# A nanobody against an archaeal methyltransferase

The surface covered by the nanobody was made of neighbouring helices and their adjoining loops, with charged side chains bordering hydrophobic ones. It belongs to a SAM-dependent methyltransferase TRM5/TYW2-type domain-containing protein from unclassified Candidatus Bathyarchaeota, and the sequence used may be a single domain.

Target: MQENVRLNRVYGKVIPILGDAKDVIEKRLCHVADRVLMPLPEKAFEYLPYALLTLKKAGGWIHYYDFEHAKKNENPIEKVKLKVAEKLGSLGTAFEIPYGSVVRTTGPNWYQIVLDIKTKF

Starting nanobody (VHH): QVQLVESGGGLVQAGASLRLSCAASGSIGNPLDNYMGWYRQAPGKQRELVAAIAAVYDITNYADSVKGRFTISRDRAKNMVYLQMNSLKPEDTAVYYCNFQEWIGEKKYDSWGQGTQVTVSS

The two are predicted to dock like this:
Amino acid sequence: MQENVRLNRVYGKVIPILGDAKDVIEKRLCHVADRVLMPLPEKAFEYLPYALLTLKKAGGWIHYYDFEHAKKNENPIEKVKLKVAEKLGSLGTAFEIPYGSVVRTTGPNWYQIVLDIKTKF
Amino acid sequence: QVQLVESGGGLVQAGASLRLSCAASGSIGNPLDNYMGWYRQAPGKQRELVAAIAAVYDITNYADSVKGRFTISRDRAKNMVYLQMNSLKPEDTAVYYCNFQEWIGEKKYDSWGQGTQVTVSS
């Protein structure tokens, strides 16, 4: 229970996914995190399985960012929720998405969305 | 693109066991971005989920009618999924199909095997 355990607990609590992290997650970061941050919208959907792998088996939180187009009569938060829920369901994960919001507009009918995803076992 | 070959079906008496195998081959993408399972279809019935295993955490899901009797497992290295079927009942009689789902971009793709017959006699 020496320094390695304490260091693992510090790094295992919150893990940001910032790029080409697939190999590092598979080899070194499995089941270590209470929270995963996915701040790169262009990577977030692809990396959902890796966010799940990084979380502890008891579950945890994923903070998921995405860009989404929404017409005048569409809700961009709900579009992202539906897309993410379909993938998480197919990956066999129990989850809720209790919070979602628009972070900012990024152009005409384009939105940066954040979802807070709670995984469960 | 993904080809699935089932094996291990047959005719057995009630109470017996069978092990089904499914081999996946072809162009398989991210091993964590897929989901494999077994479905079954009895004559005149809709195809129903029997058991599934997700790549992440090897999370398993079972139909209520098979819980405690059937076990799904897999070998990632061989791209194999298995269904151990114990305490077989006549109502388990069906064609059993292997299913492979994967995500490429934001699209989901399904592949199905041709099926293997399981018949359980009284």
């Amino acid at each position: 229970m020496q320094e390695n355990v304490r260091l693992n607990r510090v790094y295992g609590k919150v893990i940001p996914i910032l790029g080409d992290a697939k190999d590092v997650i598979e080899k070194r970061l499995c089941h270590v995190a209470d929270r995963v941050l996915m701040p790169l919208p262009e990577k977030a959907f692809e990396y959902l399985p890796y966010a799940l792998l990084t979380l502890k088996k008891a579950g945890g939180w994923i903070h998921y960012y995405d860009f989404e187009h929404a017409k005048k009569n569409e809700n961009p938060i709900e579009k992202v929720k539906l897309k993410v829920a379909e993938k998480l369901g197919s990956l066999g994960t129990a989850f809720e998405i209790p919070y979602g919001s628009v972070v900012r507009t990024t152009g005409p009918n384009w939105y940066q969305i954040v979802l807070d995803i709670k995984t469960k076992f | 693109q993904v080809q699935l070959v089932e094996s291990g079906g047959g005719l057995v008496q009630a109470g017996a066991s069978l092990r089904l195998s499914c081999a996946a081959s072809g162009s398989i993408g991210n091993p964590l971005d897929n989901y494999m399972g077994w479905y079954r279809q009895a004559p005149g019935k809709q195809r129903e989920l029997v058991a599934a295993i997700a790549a992440v955490y090897d999370i398993t899901n079972y139909a209520d009618s098979v819980k405690g009797r059937f076990t799904i497992s897999r070998d990632r290295a061989k791209n194999m999924v298995y269904l151990q079927m114990n305490s077989l009942k006549p109502e388990d009689t069906a064609v059993y199909y292997c299913n492979f789902q994967e995500w490429i971009g934001e699209k989901k793709y399904d592949s199905w095997g041709q099926g293997t017959q399981v018949t359980v006699s009284s």

All structures and effects on binding described here came from calculation rather than experiment. Numbering runs sequentially along each chain, not by an antibody scheme. Each round mutated the working design, the best nanobody up to that point, and was compared with it.

## CDR2 and CDR1 beside the target's loops

The first round introduced Y57R in CDR2. The original tyrosine had no assignable contacts, because the starting nanobody could not be placed reliably. The mutant came out ahead in the prediction and became the working design. R57 lay against the target's H31 and F121 and hydrogen-bonded to H31 and the backbone of L52, L55, K56 and K57. Arginine's reach and multiple donors probably suited this cluster of backbone carbonyls.

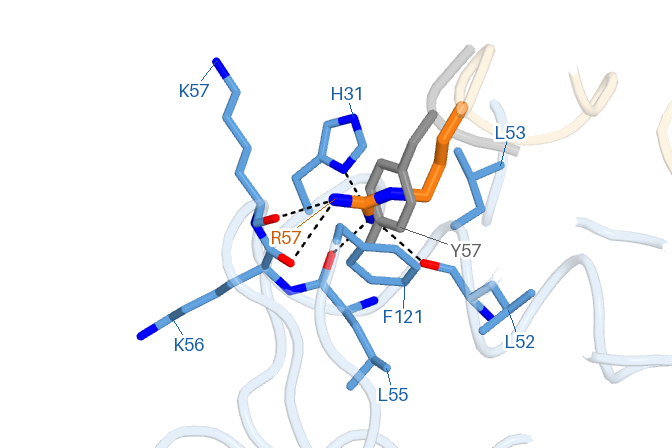
Y57R near target H31, L52, L53, L55, K56, K57 and F121, with the old side chain gray, the new one orange and target residues blue. Dashes in these pictures mark polar contacts in a single prediction; the text goes by what most predictions agree on, which may be fewer bonds.

Next, Y35D replaced a CDR1 tyrosine that rested on target S90. It was predicted to destabilize the complex and was discarded. No reliable binding pose remained. S90 lies near a helix's carboxyl end, where exposed carbonyls may disfavor a negative charge.

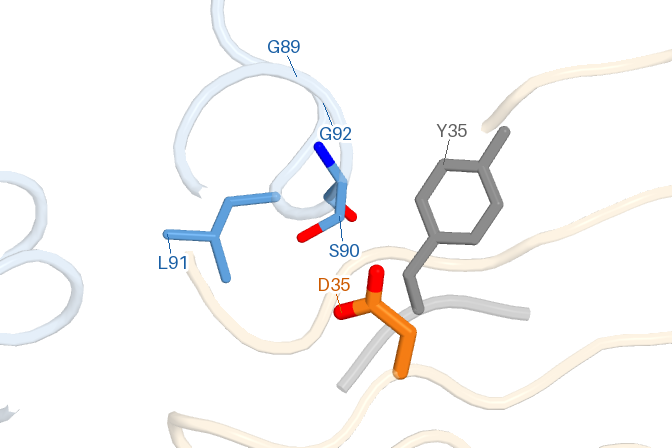
Y35D beside target G89, S90, L91 and G92.

I59V shortened a CDR2 side chain touching target G92 and F121. The prediction hardly moved, and isoleucine stayed. Valine reached G92 but not F121, and the binder's V56 lost contact with L91, so neither contact appeared essential.

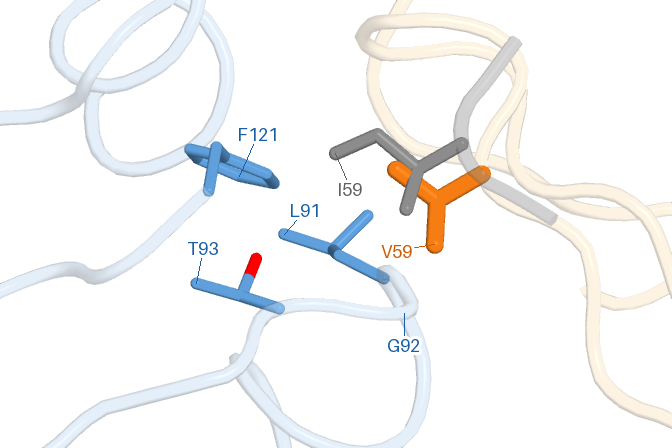
I59V beside target L91, G92, T93 and F121.

Round four replaced the tyrosine on S90 again, through Y35R. By the model this nanobody was more likely to bind, and it was adopted. R35 only grazed target G89 and S90, so direct contacts explained little. Its positive charge may have complemented the helix end, consistent with the aspartate result.

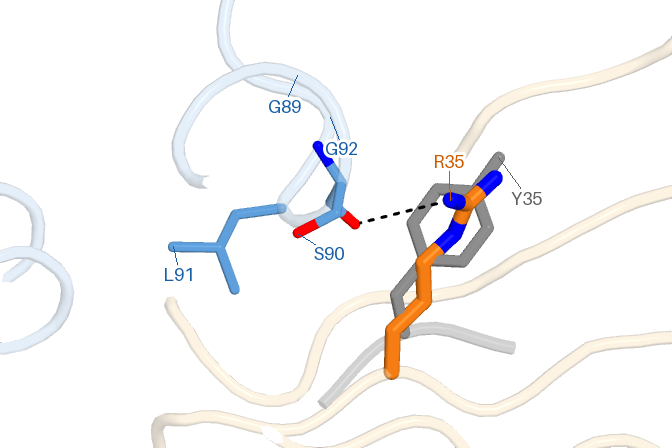
Y35R beside target G89, S90, L91 and G92.

## The helical face and its margins

Round five paired N30Y in CDR1 with A54F in CDR2. N30 had hydrogen-bonded to target Y50, while A54 lay against L91. The pair came out behind in the prediction and was dropped. Y30 found no lasting partner, F54 spread over S90, L91 and G92, and the binder's R57 lost contact with L53. Either the missing hydrogen bond or the added bulk could have been responsible.

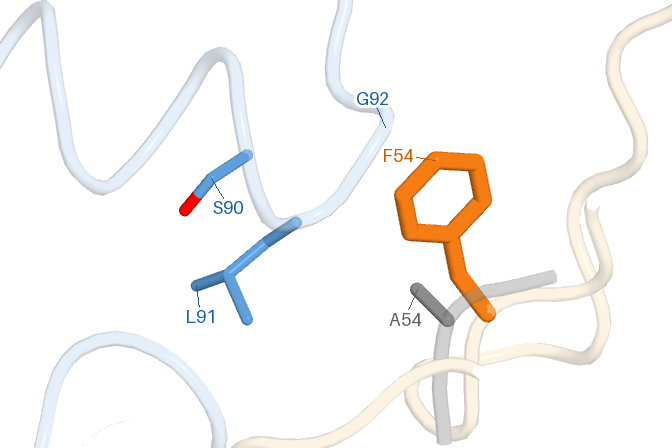
A54F beside target S90, L91 and G92.

P31L changed a CDR1 proline that had no persistent target contact. It was predicted to be harmless but offered no advantage, so proline remained. The leucine brushed target K22 and Y50. Elsewhere, the binder's L32 gained contact with L53 and D33 with K87, while R57 lost its packing against H31; these shifts may have cancelled out.

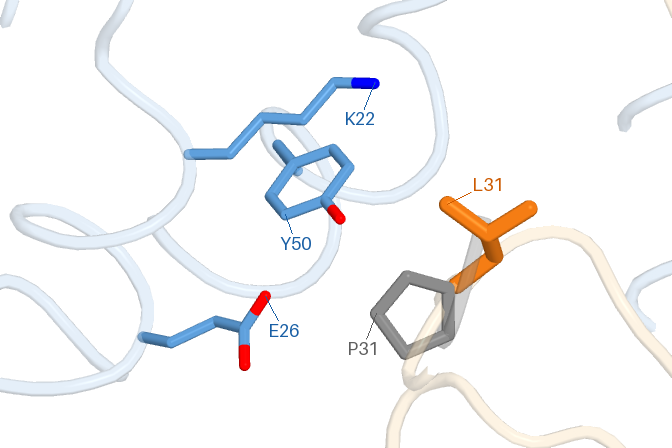
P31L near target K22, E26 and Y50.

Round seven combined D33W and R35T in CDR1. D33 had sat against target P49 and formed a salt bridge with K87, and R35 had lightly touched G89 and S90. The combination was predicted to destabilize the complex severely and was rejected. The nanobody could no longer be placed with confidence. Loss of the salt bridge, crowding by tryptophan and removal of the arginine were all plausible causes.

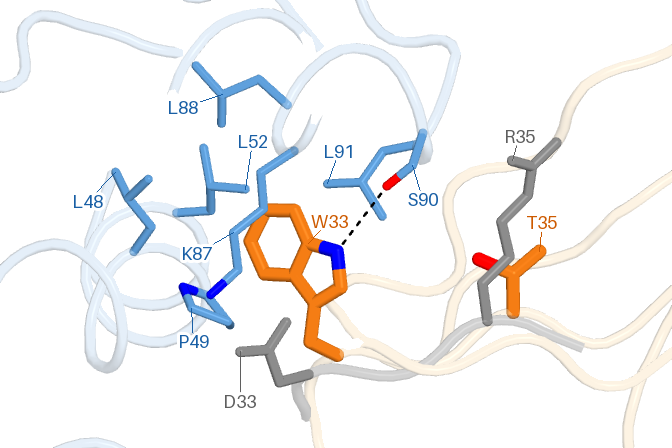
D33W and R35T among target L48, P49, L52, K87, L88, S90 and L91.

## Positions 57 and 35

R57A truncated the side chain that contacted target H31, L53 and F121 and hydrogen-bonded to H31 and the backbone of L52, L55 and K57. The model judged the mutant less likely to bind, and arginine was retained. Alanine only skimmed H31 and L53, and the binder's V56 lost L91. With neither tyrosine nor alanine matching arginine, the polar network seemed to matter more than size alone.

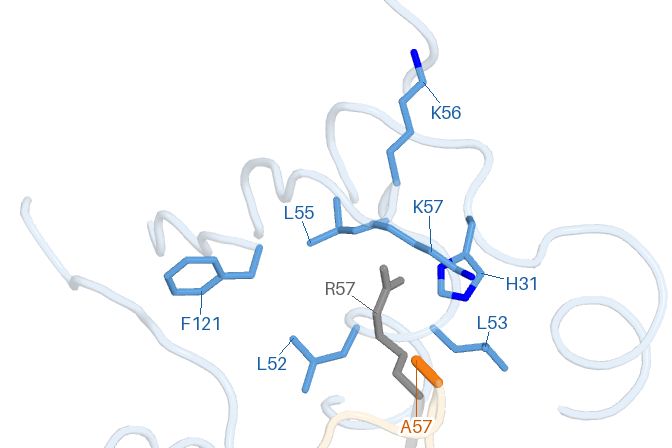
R57A near target H31, L52, L53, L55, K56, K57 and F121.

R35G removed the side chain that grazed target G89 and S90. This was predicted to be harmful and was not kept. Glycine made no stable contact. Although the binder's N30 gained packing against Y50, D33 lost P49, V56 lost L91 and R57 lost L53. Such scattered losses suggested that R35 helped to seat the nanobody, or that glycine loosened CDR1.

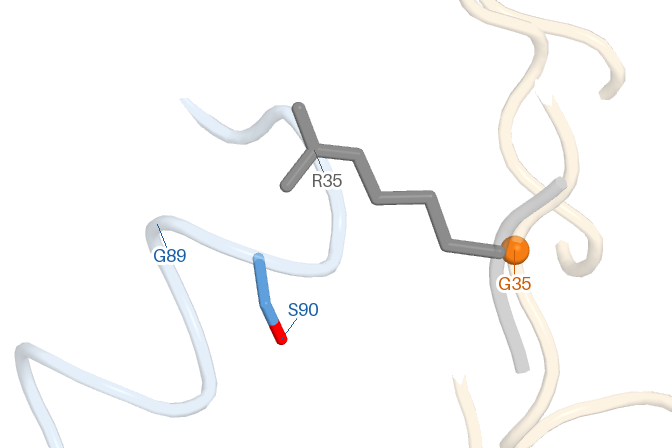
R35G beside target G89 and S90.

## CDR3

G105Y added an aromatic ring where glycine had only marginal contact with target F45. The mutant came out level in the prediction and was set aside. Tyrosine touched F45 just as lightly, probably adding little buried surface, although the binder's N30 gained packing against Y50.

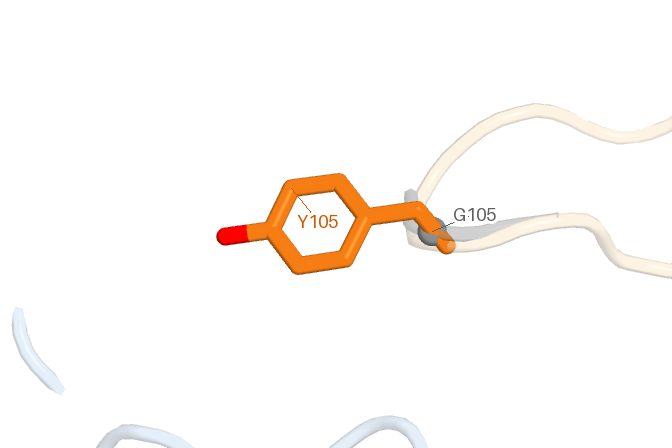
G105Y, with no target residue close enough to be drawn.

Q101Y replaced a glutamine at the edge of contact with target S90. Predicted binding was essentially unchanged, so glutamine stayed. Y101 settled against S90 and the binder's K108 gained packing against E86, but these additions apparently contributed little.

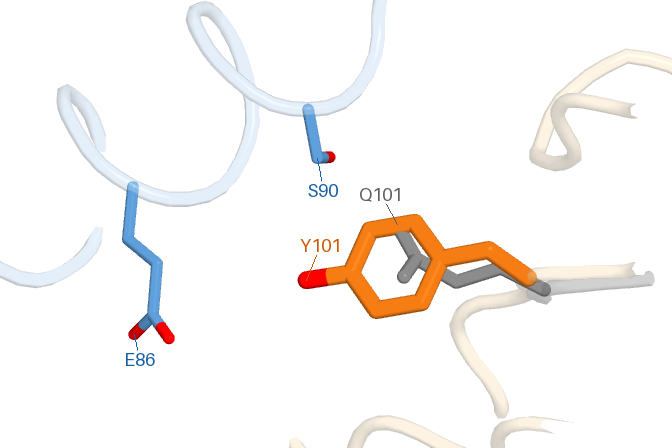
Q101Y near target E86 and S90.

## The charged residues around the helices

N30D altered the CDR1 asparagine that hydrogen-bonded to target Y50. The mutation was predicted to stabilize the complex and entered the working design. D30 kept the hydrogen bond, packed against Y50 and formed a salt bridge with K22. Aspartate probably helped by preserving asparagine's shape while adding a complementary charge.

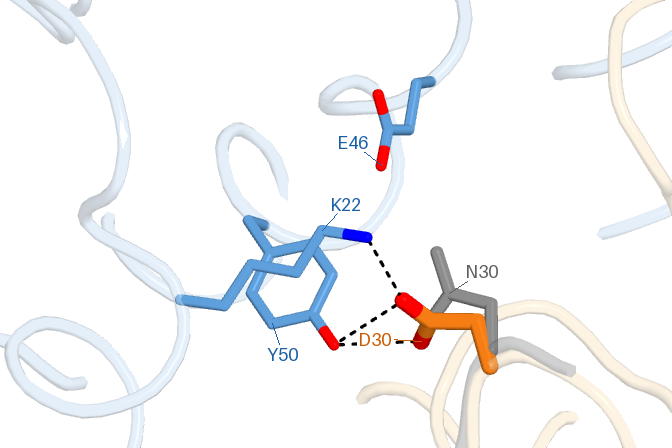
N30D near target K22, E46 and Y50.

D33T and R35Y were then made together. D33 had contacted target P49 and paired with K87, while R35 by now hydrogen-bonded to the backbone of S90. The double mutant fell behind in the prediction and was abandoned. T33 merely brushed P49 and L91, and Y35 rested on S90 without the hydrogen bond. Tyrosine had already trailed arginine here, so the cost of losing the salt bridge could not be separated out.

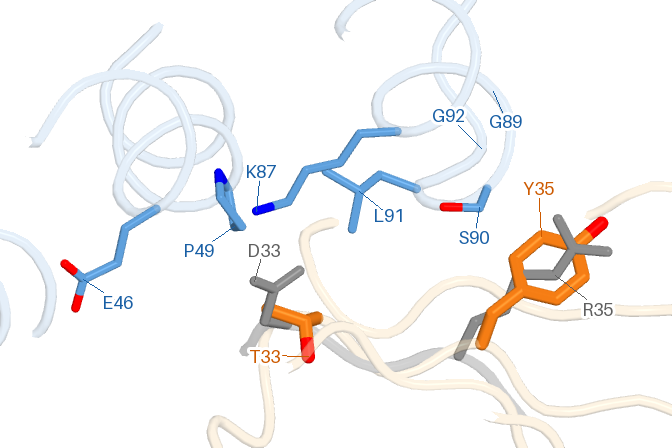
D33T and R35Y among target E46, P49, K87, G89, S90, L91 and G92.

Round fourteen joined G29S in CDR1 with K108R in CDR3. G29 had no regular target partner, whereas K108 formed a salt bridge with E86. Together they were predicted to be helpful, and both were carried forward. S29 still had no regular partner, R108 kept the salt bridge, and the binder's L32 gained contact with L53. Serine may have steadied CDR1, or arginine may have paired better with E86, but neither was tested alone.

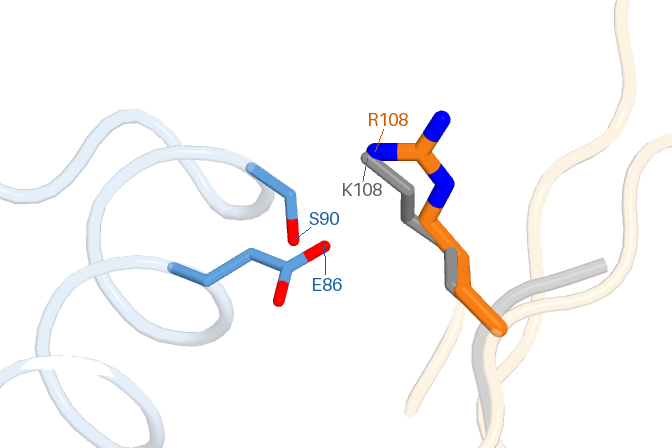
K108R near target E86 and S90.

D33V was combined with W103F in CDR3. D33 had engaged target P49 and K87 as before, and W103 had packed against F45, E86 and K87 while hydrogen-bonding to S90. By the model the mutant was far less likely to bind, and it was rejected. V33 touched P49 and Y50, F103 touched F45, K87 and S90, and the binder's L32 lost L53. Both the salt bridge and the hydrogen bond disappeared, and the remaining packing apparently could not compensate.

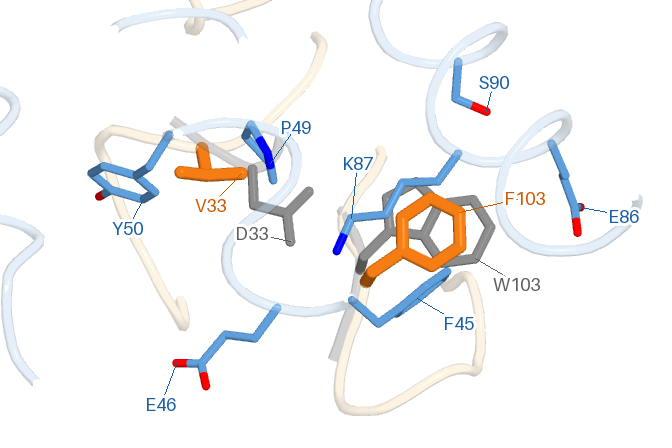
W103F and D33V among target F45, E46, P49, Y50, E86, K87 and S90.

## The assembled interface

The best design overall carried G29S, N30D, Y35R, Y57R and K108R. It came out far ahead of the start in the prediction, although its interface was modelled with only moderate confidence.

Final nanobody: QVQLVESGGGLVQAGASLRLSCAASGSISDPLDNRMGWYRQAPGKQRELVAAIAAVRDITNYADSVKGRFTISRDRAKNMVYLQMNSLKPEDTAVYYCNFQEWIGEKRYDSWGQGTQVTVSS

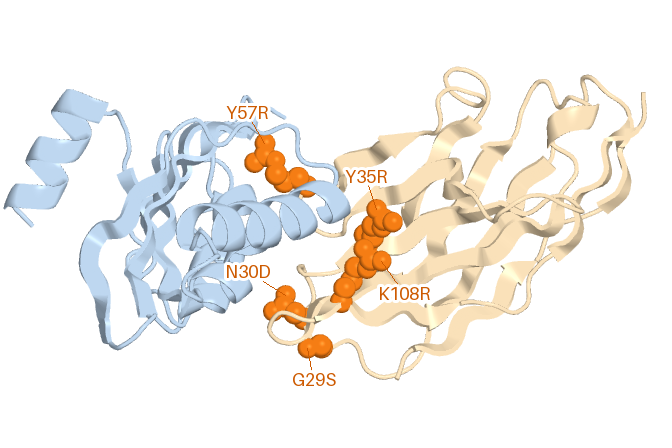
The final complex, with the target pale blue, the binder pale orange and side chains that differ from the start as orange spheres.

The predictions favored arginine at binder position 57, hydrogen-bonding to target H31 and the backbone of L52 and L55–K57, and arginine at 35, beside the backbone of S90. They also favored complementary charges: binder D30 opposite K22, D33 opposite K87, and a basic residue at 108 opposite E86. The binder's E106 paired with K83, though it also lay near the like-charged D66 and was never varied.

Hydrophobic contact came from the binder's L32 and V56 around target P49, Y50, L52 and L53, from A54 against L91, from I59 against G92 and F121, and from W103 against F45, E86 and K87. The substitutions tried at 31, 59, 101 and 105 made little difference.

The predictions argued against aspartate or glycine at 35 and against shortening R57 to alanine. They also favored keeping D33, W103 and a small residue at 54, with less certainty because these were changed only alongside other mutations. On this surface, the model generally preferred well-placed charges and hydrogen bonds to added bulk.